The target was an acetyltransferase, with this sequence: MNIDILKECIRVEVIGRDHKFSWRKALTRTRHNRRKYFMFWWRVACYLYAKGGFKRRFARRIEEKLHRQYDVEIPLTVTIGPGLNLAHLSGIAITENCIIGKNLHIKQGVTIGLRTPAAQALIQIGDKVDIGCNSSILGGKITIGDNVTVGAHALVTKSIPPDSVYINQITPLIKQKCRAL

The starting binder was this antibody Fv: VH: EVQLVESGGGLVQPGGSLRLSCAASGFVIIASEMNWVRQAPGKGLEWVGEILNIAFEDTTHYAESVKGRFTISRDDSKNSLYLQMNSLKTEDTAVYYCARIYFYRFRSFGYDDYLDPWGQGTTVTVSS VL: DIVMTQTPLSLSVTPGQPASISCKSSQSLTLEYTGPYLNWVLQKPGQSPQRLIYEVSKRASGVPDRFSGSGSGTDFTLKISRVEAEDVGVYYCMQNFDDPTFGQGTKLEIK

Predicted starting complex, target first:
């Protein structure tokens, strides 16, 4: 991650898409919003990690602080394009074996994880993907195309073509409770 | 089976150049940080450098002893790692290994078995 | 660079007896939730190095339970509860907190 990519991520995720980049504006916005605080420091940590040496030590300390403060497990080494939107900072886990495009939107309780050994896994996710709460995407080697919507409580273990909606088809059983006789 | 196989070693005079290759099989290197490590005859292991994964646009870092002389690159289409060695010195005589050094700290759904393979090594001898 | 110092540099052990190798780092490798960033690598005679222990105490796949790692901060230990003939080789500690560095190595031999 270079400085230009860092600034673009912060502009989109912390400041706002309609604004120019500004360090002062980014820091101001982090004071008002837990999500923006997490996104700002996570992206800064990714940048520092890429610098190596003592800056990587610094990145690991930021990562440590974020994991103490939030129930979010996103490694500094995972590829995620600009515009990541974490709707709620609760119960999120993402494997480093991912390549994720722009404008991923995920809700709470989402896992993007492995069901095979890491050496054989690669989960590719396109642009403008929306993942509903408490859904799991588990690879292997799978591809989720651009503009896919994954419904709430979904289990995804196979590739999904672009411009698709994936849902679990559930037929609920509703039974009236019997009154004691 | 996961394997890393180095090649391209040989005898070269001081000031010369060599290019080492590391072919990966059963292992996807695009998402991994890859390393070169060397071992001089009768000596311990010495880190040479790294190439970061695609998230960091293949950014490279080098040990001070080789900085400016060595270049690491990756060809994802061939699932291969390279070490270009220029301005070689007698001190560069060593067995060169490619390796993945484990850096992942988070687990996904109980799969904790990350393979950190080392290749078999290729020998570089720099002498007149 | 983070300097890794091993002791002893050579160790001769009677089969069935325990062995212990110390590793000290010039900086702390321990955080509360991430890491720890201390690993052990074994190079058996005539072979390439292989991972033995990661995150201080976690055994790599296929590593027997007679191998154990411990420590925190700057002080770390690898123990072998009962040394077997197949355990001969050179043991290296290695940090991955930043740019990887290795200890000098400890050569384990059978008496």
């Amino acid at each position: 991650m270079n400085i230009d990519i860092l600034k673009e991520c912060i502009r989109v995720e912390v400041i706002g898409r309609d604004h120019k980049f500004s360090w002062r504006k980014a820091l101001t916005r982090t004071r008002h919003n837990r999500r923006k605080y997490f996104m700002f420091w996570w992206r800064v940590a990714c940048y520092l990690y890429a610098k190596g040496g003592f800056k990587r030590r610094f990145a690991r300390r930021i990562e440590e602080k974020l994991h103490r403060q939030y129930d979010v497990e996103i490694p500094l080494t995972v590829t995620i394009g600009p515009g990541l939107n974490l709707a709620h900072l609760s119960g999120i886990a993402i494997t480093e074996n991912c390549i994720i495009g722009k404008n991923l939107h995920i809700k709470q309780g989402v896992t993007i994880g492995l069901r095979t050994p890491a050496a054989q896994a690669l989960i590719q996710i396109g642009d403008k993907v929306d993942i509903g709460c408490n859904s799991s995407i588990l690879g292997g080697k799978i591809t989720i195309g651009d503009n896919v919507t994954v419904g709430a409580h979904a289990l995804v273990t196979k590739s999904i073509p672009p411009d698709s909606v994936y849902i679990n088809q559930i037929t609920p059983l509703i039974k009236q409770k019997c009154r004691a006789l | 089976e996961v394997q890393l196989v180095e090649s391209g070693g040989g005898l070269v005079q001081p000031g010369g150049s060599l290019r080492l290759s590391c072919a990966a099989s059963g292992f996807v290197i695009i998402a991994s940080e890859m390393n070169w490590v060397r071992q001089a005859p009768g000596k311990g292991l010495e880190w040479v450098g790294e190439i970061l994964n695609i998230a960091f646009e293949d950014t490279t870092h080098y040990a001070e002893s080789v900085k400016g002389r060595f270049t690491i690159s990756r060809d994802d289409s061939k699932n291969s790692l390279y070490l270009q060695m220029n301005s070689l010195k007698t001190e560069d005589t060593a067995v060169y290994y490619c390796a993945r050094i484990y850096f992942y700290r988070f687990r996904s759904f109980g799969y904790d078995d990350y393979l950190d393979p080392w290749g078999q090594g290729t020998t570089v001898t720099v002498s007149s | 660079d983070i300097v890794m110092t091993q002791t002893p540099l050579s160790l001769s052990v009677t089969p069935g007896q325990p062995a212990s190798i110390s590793c000290k780092s010039s900086q702390s490798l321990t955080l509360e939730y991430t890491g720890p960033y201390l690993n052990w690598v074994l190079q058996k005679p005539g072979q390439s190095p292989q991972r033995l222990i990661y995150e201080v105490s976690k055994r790599a796949s296929g590593v027997p339970d007679r191998f154990s790692g411990s420590g925190s901060g700057t002080d770390f230990t690898l123990k072998i509860s009962r040394v077997e003939a197949e355990d001969v080789g050179v043991y290296y500690c290695m940090q991955n907190f930043d740019d990887p560095t290795f200890g000098q190595g400890t050569k384990l031999e059978i008496k």

All the structures and binding effects that follow were predicted by computer, and none was measured in an experiment.

## Design 1: H:Y111→F

When we introduced H:Y111→F, what we saw was steady predicted binding. (H: and L: mark the antibody's heavy and light chains, each numbered sequentially; target residues have no prefix.) In CDR-H3, the tyrosine had lain against L114, R115, T116 and P117 and hydrogen-bonded to the R115 backbone. Phenylalanine, lacking the hydroxyl, gave up that bond and the P117 contact, apparently at little cost. The starting design remained the parent, our best design so far.

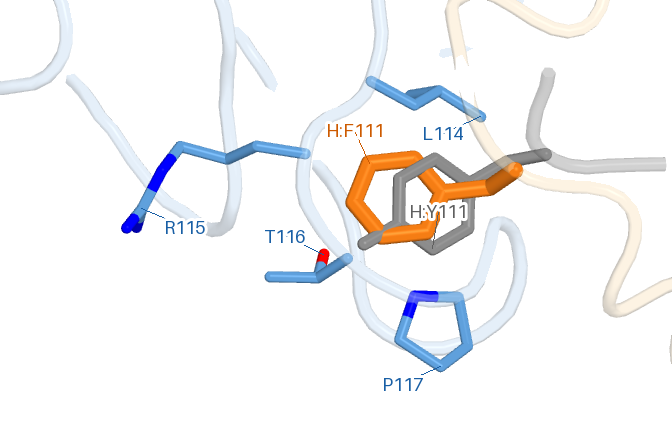
H:Y111→F beside L114, R115, T116 and P117, with the old side chain in gray, the new one in orange and target residues in blue. Each close-up shows one of several predicted models, with close polar atoms joined by dashes; the text counts only contacts that most of the models share.

## Design 2: H:F56→H and L:F97→Y

Carrying H:F56→H and L:F97→Y, the modelled complex appeared more stable than the parent. In CDR-H2, histidine kept the phenylalanine's packing against C46, Y49 and A50, but traded contacts with M1 and T77 for hydrogen bonds to the backbones of M1 and L76. In CDR-L3, tyrosine preserved the contacts with R57 and R60 and added a hydrogen bond to R61.

So both sites kept a ring and gained polar partners, though this design alone could not tell us which mattered. Both mutations went forward.

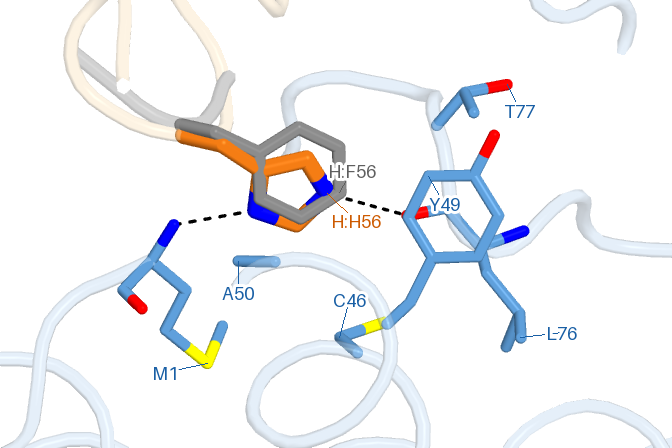
H:F56→H among M1, C46, Y49, A50, L76 and T77.

## Design 3: H:V28→P

After H:V28→P, the predicted affinity for the target was about the same. This CDR-H1 valine had shared a backbone hydrogen bond with A119. Proline, which has no amide hydrogen to donate, lost that bond and leaned on L122 instead. Perhaps the two changes offset each other. We kept the parent.

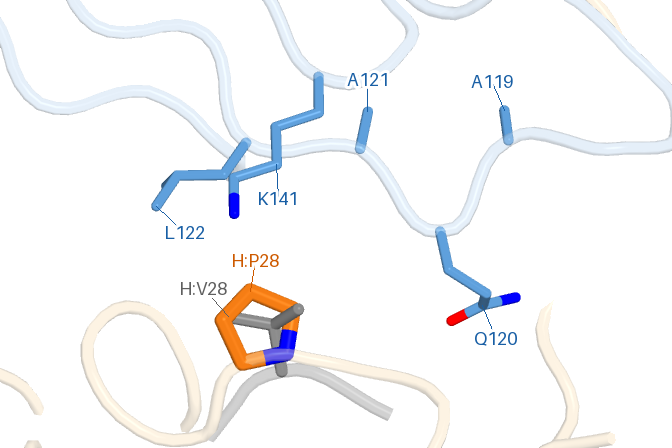
H:V28→P near A119, Q120, A121 and L122.

## Design 4: L:D99→F

With L:D99→F, what we saw was tighter predicted binding. The CDR-L3 aspartate had hydrogen-bonded to the G53 backbone, whereas phenylalanine rested against G52. Glycines leave their backbone exposed, so this target loop may offer a good surface for a flat ring. Meanwhile, neighbouring L:D98 took over hydrogen bonding to G53, and L:Y97 gained a bond to the R57 backbone. This design became the parent.

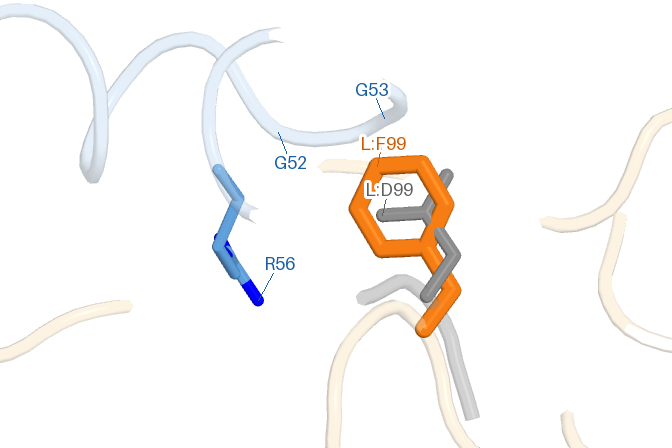
L:D99→F next to G52, G53 and R56.

## Design 5: H:H56→F

Carrying the reversion H:H56→F, the complex was predicted to be less stable than the parent. Phenylalanine still sat against C46, Y49 and A50 and also touched M1 and T77, but the hydrogen bonds to the M1 and L76 backbones were gone.

Here, then, we had one half of the earlier double mutation on its own. The histidine did contribute, probably because its ring nitrogens could satisfy backbone groups that an all-carbon ring could not. H:H56 stayed.

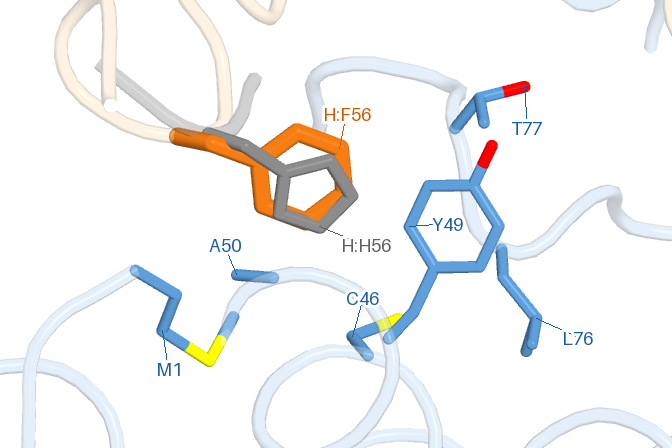
H:H56→F surrounded by M1, C46, Y49, A50, L76 and T77.

## Design 6: H:N53→G

After H:N53→G, the computed affinity was essentially unchanged. The CDR-H2 asparagine had made a hydrogen bond to the T77 backbone, and glycine made no lasting contact with the target. Nearby, H:E57 shifted from N2 to M1. Either the bond was worth little or the rearrangement covered its loss. The parent stood.

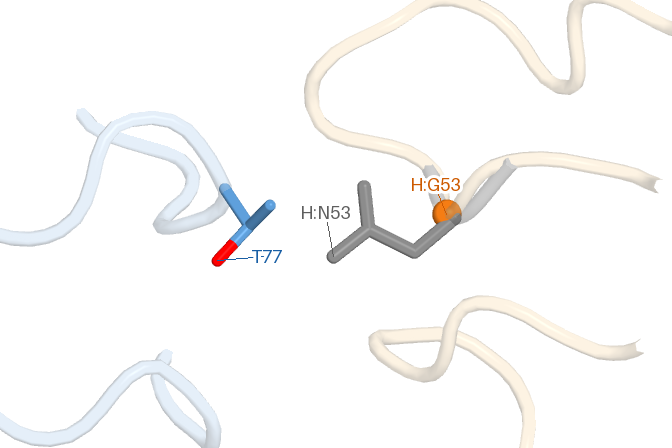
H:N53→G opposite T77.

## Design 7: H:N53→S

When we introduced H:N53→S, predicted binding again held steady. Serine is polar but shorter than asparagine, and it only grazed T77, without the hydrogen bond. Taken with the glycine result, this suggested that the bond was dispensable. We carried on with the asparagine.

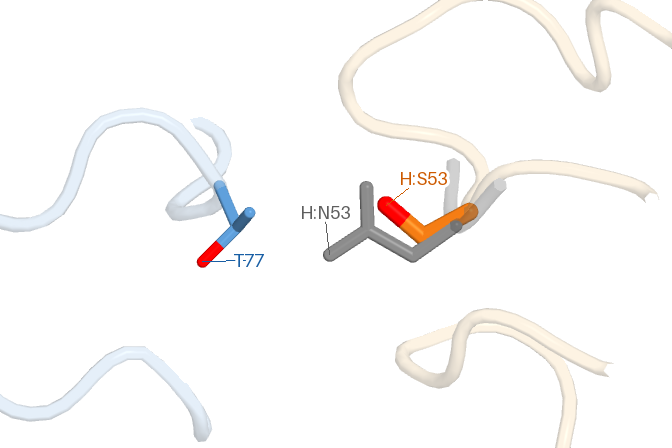
H:N53→S opposite T77.

## Design 8: L:Y97→P

Carrying L:Y97→P, the modelled complex appeared less stable than the parent. Tyrosine had lain along R57 and R60 on a target helix, with hydrogen bonds to both. Proline merely brushed R56 and R57, and the bond from L:Q27 to R57 disappeared too. Aromatic rings pack well against arginine, so losing that surface was a likely cause, and proline may also have constrained the loop. We kept the tyrosine.

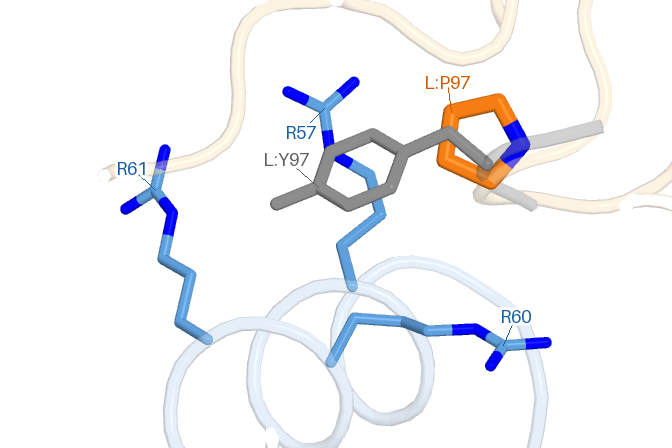
L:Y97→P alongside R57, R60 and R61.

## Design 9: H:G26→L and L:Y97→R

After H:G26→L and L:Y97→R, the predicted affinity was lower. In CDR-H1, glycine had only skimmed Q120, and leucine did little more with A119 and Q120. The new light-chain arginine kept the R57 contact and the backbone hydrogen bond to R60, but it no longer packed against R60, and it brought a positive charge close to R61.

Repulsion and lost packing were plausible explanations, although the two mutations came together and we could not assign the loss to either. Neither went forward.

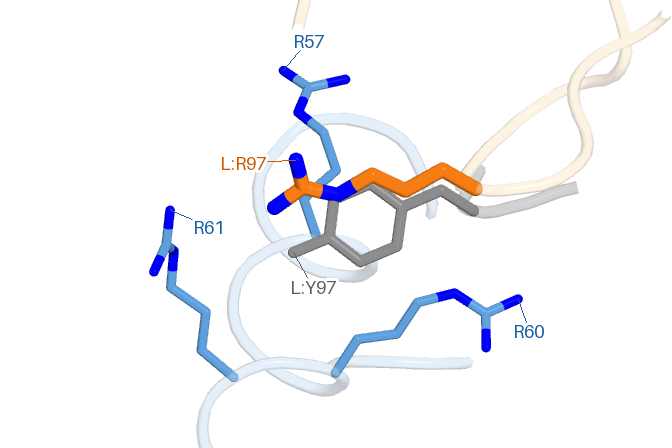
L:Y97→R alongside R57, R60 and R61.

## Design 10: H:Y111→R

With H:Y111→R, what we saw was much the same predicted binding. Tyrosine had covered L114, R115 and T116 and bonded to the R115 backbone, while arginine found no stable partner. You might have expected a penalty, and the contacts did not explain its absence. The parent was retained.

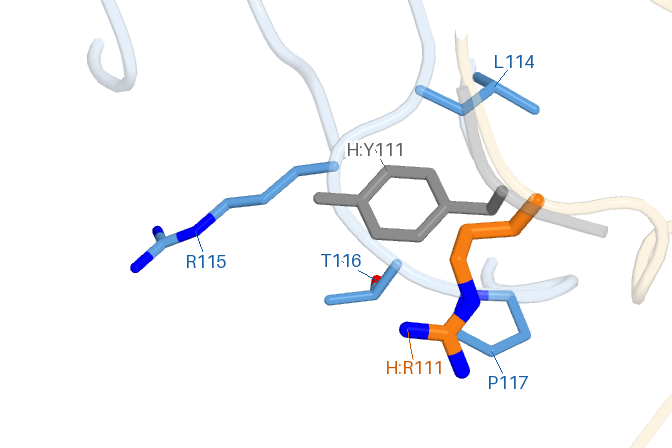
H:Y111→R near L114, R115, T116 and P117.

## Design 11: L:T34→N

Carrying L:T34→N, the modelled complex appeared about as stable as the parent. In CDR-L1, threonine had touched E63 and E64 and hydrogen-bonded to E64 through both backbone and side chain. Asparagine kept only the packing against E64. H:Y104 picked up a contact with E63, which may have softened the loss. Threonine stayed.

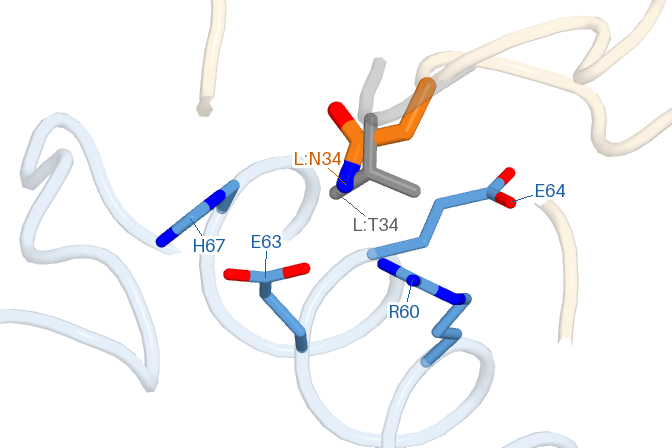
L:T34→N facing R60, E63, E64 and H67.

## Design 12: H:Y111→D

After H:Y111→D, the expected affinity was about the same. Aspartate lost the tyrosine's hold on L114, R115 and T116 and made no persistent contact of its own. We had now seen aromatic, positive and negative replacements all tolerated, which suggested that this side chain added little overall, however well placed it looked. The parent did not change.

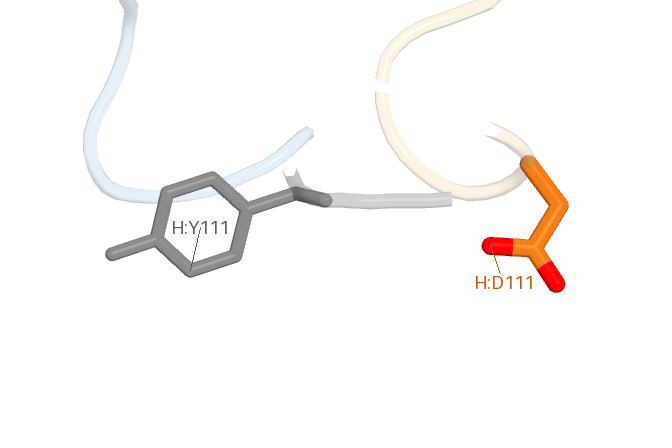
H:Y111→D, with the old binder laid onto the new pose and no target residue close enough to be drawn.

## Design 13: H:V28→P

When H:V28→P came up again, now in a parent containing L:F99, we saw steady predicted binding. This time valine had been resting against Q120 and L122, and proline made only glancing contact with A119, A121 and L122. A neutral result in both backgrounds suggested that little depended on this valine. The mutation was left behind.

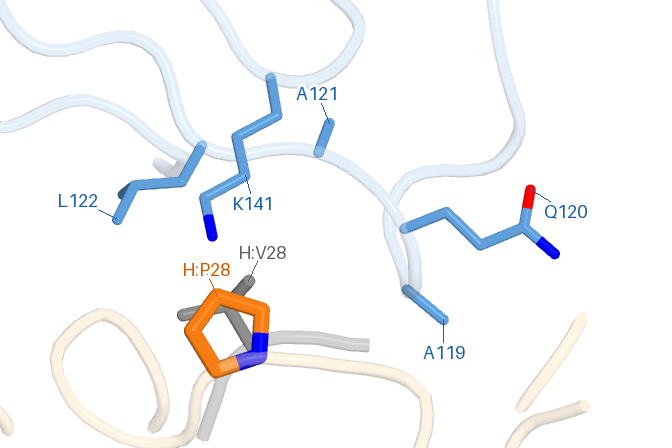
H:V28→P beside A119, Q120, A121 and L122.

## Design 14: H:A31→I

Carrying H:A31→I, the complex was predicted to be more stable than the parent. The small CDR-H1 alanine had scarcely reached E96, N97 and L122. Isoleucine settled against N97, I99 and L122, while its neighbour H:I30 let go of L122. The larger, branched side chain probably filled space over a partly hydrophobic patch that a methyl group could not cover. We kept this mutation.

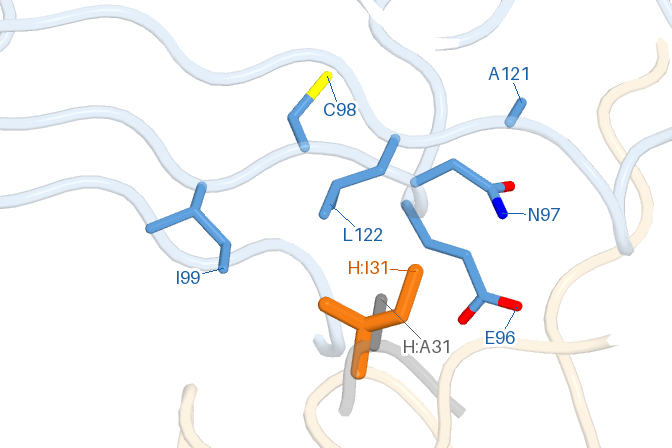
H:A31→I among E96, N97, I99 and L122.

## The final design and what the target favored

Design 14 was the best overall, with this sequence: VH: EVQLVESGGGLVQPGGSLRLSCAASGFVIIISEMNWVRQAPGKGLEWVGEILNIAHEDTTHYAESVKGRFTISRDDSKNSLYLQMNSLKTEDTAVYYCARIYFYRFRSFGYDDYLDPWGQGTTVTVSS VL: DIVMTQTPLSLSVTPGQPASISCKSSQSLTLEYTGPYLNWVLQKPGQSPQRLIYEVSKRASGVPDRFSGSGSGTDFTLKISRVEAEDVGVYYCMQNYDFPTFGQGTKLEIK

It combined H:A31→I, H:F56→H, L:F97→Y and L:D99→F. Its predicted binding was far better than that of the starting design, and its interface was modelled with confidence.

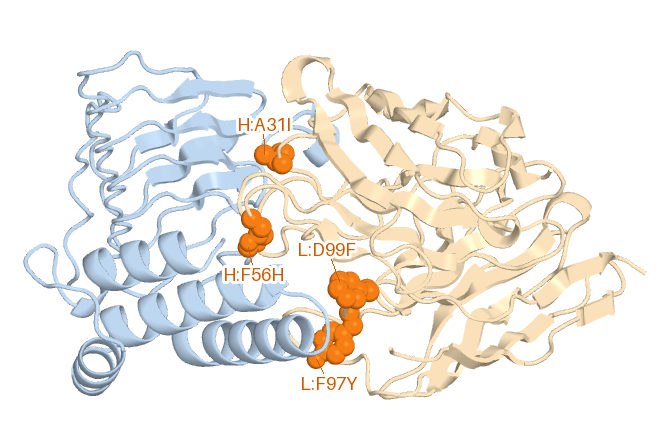
The whole final complex, with the target in pale blue, the binder in pale orange and the side chains that differ from the start as orange spheres.

So what did this target want from a binder? The predictions favored a larger aliphatic side chain at H:31, reaching I99 and L122. At H:56 they favored a ring that could both pack against C46, Y49 and A50 and hydrogen-bond to nearby backbone. In CDR-L3 they favored aromatic rings, one at L:99 over G52 and G53, and one at L:97 along R57 and R60, although tyrosine's advantage over phenylalanine there was never isolated.

Other parts of the modelled interface were never mutated, so their importance remained an inference. Acidic H:E50, L:D98 and L:E32 formed salt bridges with R56, R57 and R68, respectively. In CDR-H3, aromatic H:Y104 and H:F106 gathered around E73, and H:F109 lay against T111 and L138.

The predictions argued against giving up the polar ring at H:56, against proline at L:97 and, less certainly, against a positive charge there beside the target's arginines. They were indifferent to the replacements tried at H:28, H:53, H:111 and L:34, even when hydrogen bonds vanished. A contact in a model, in other words, did not by itself show that a residue mattered.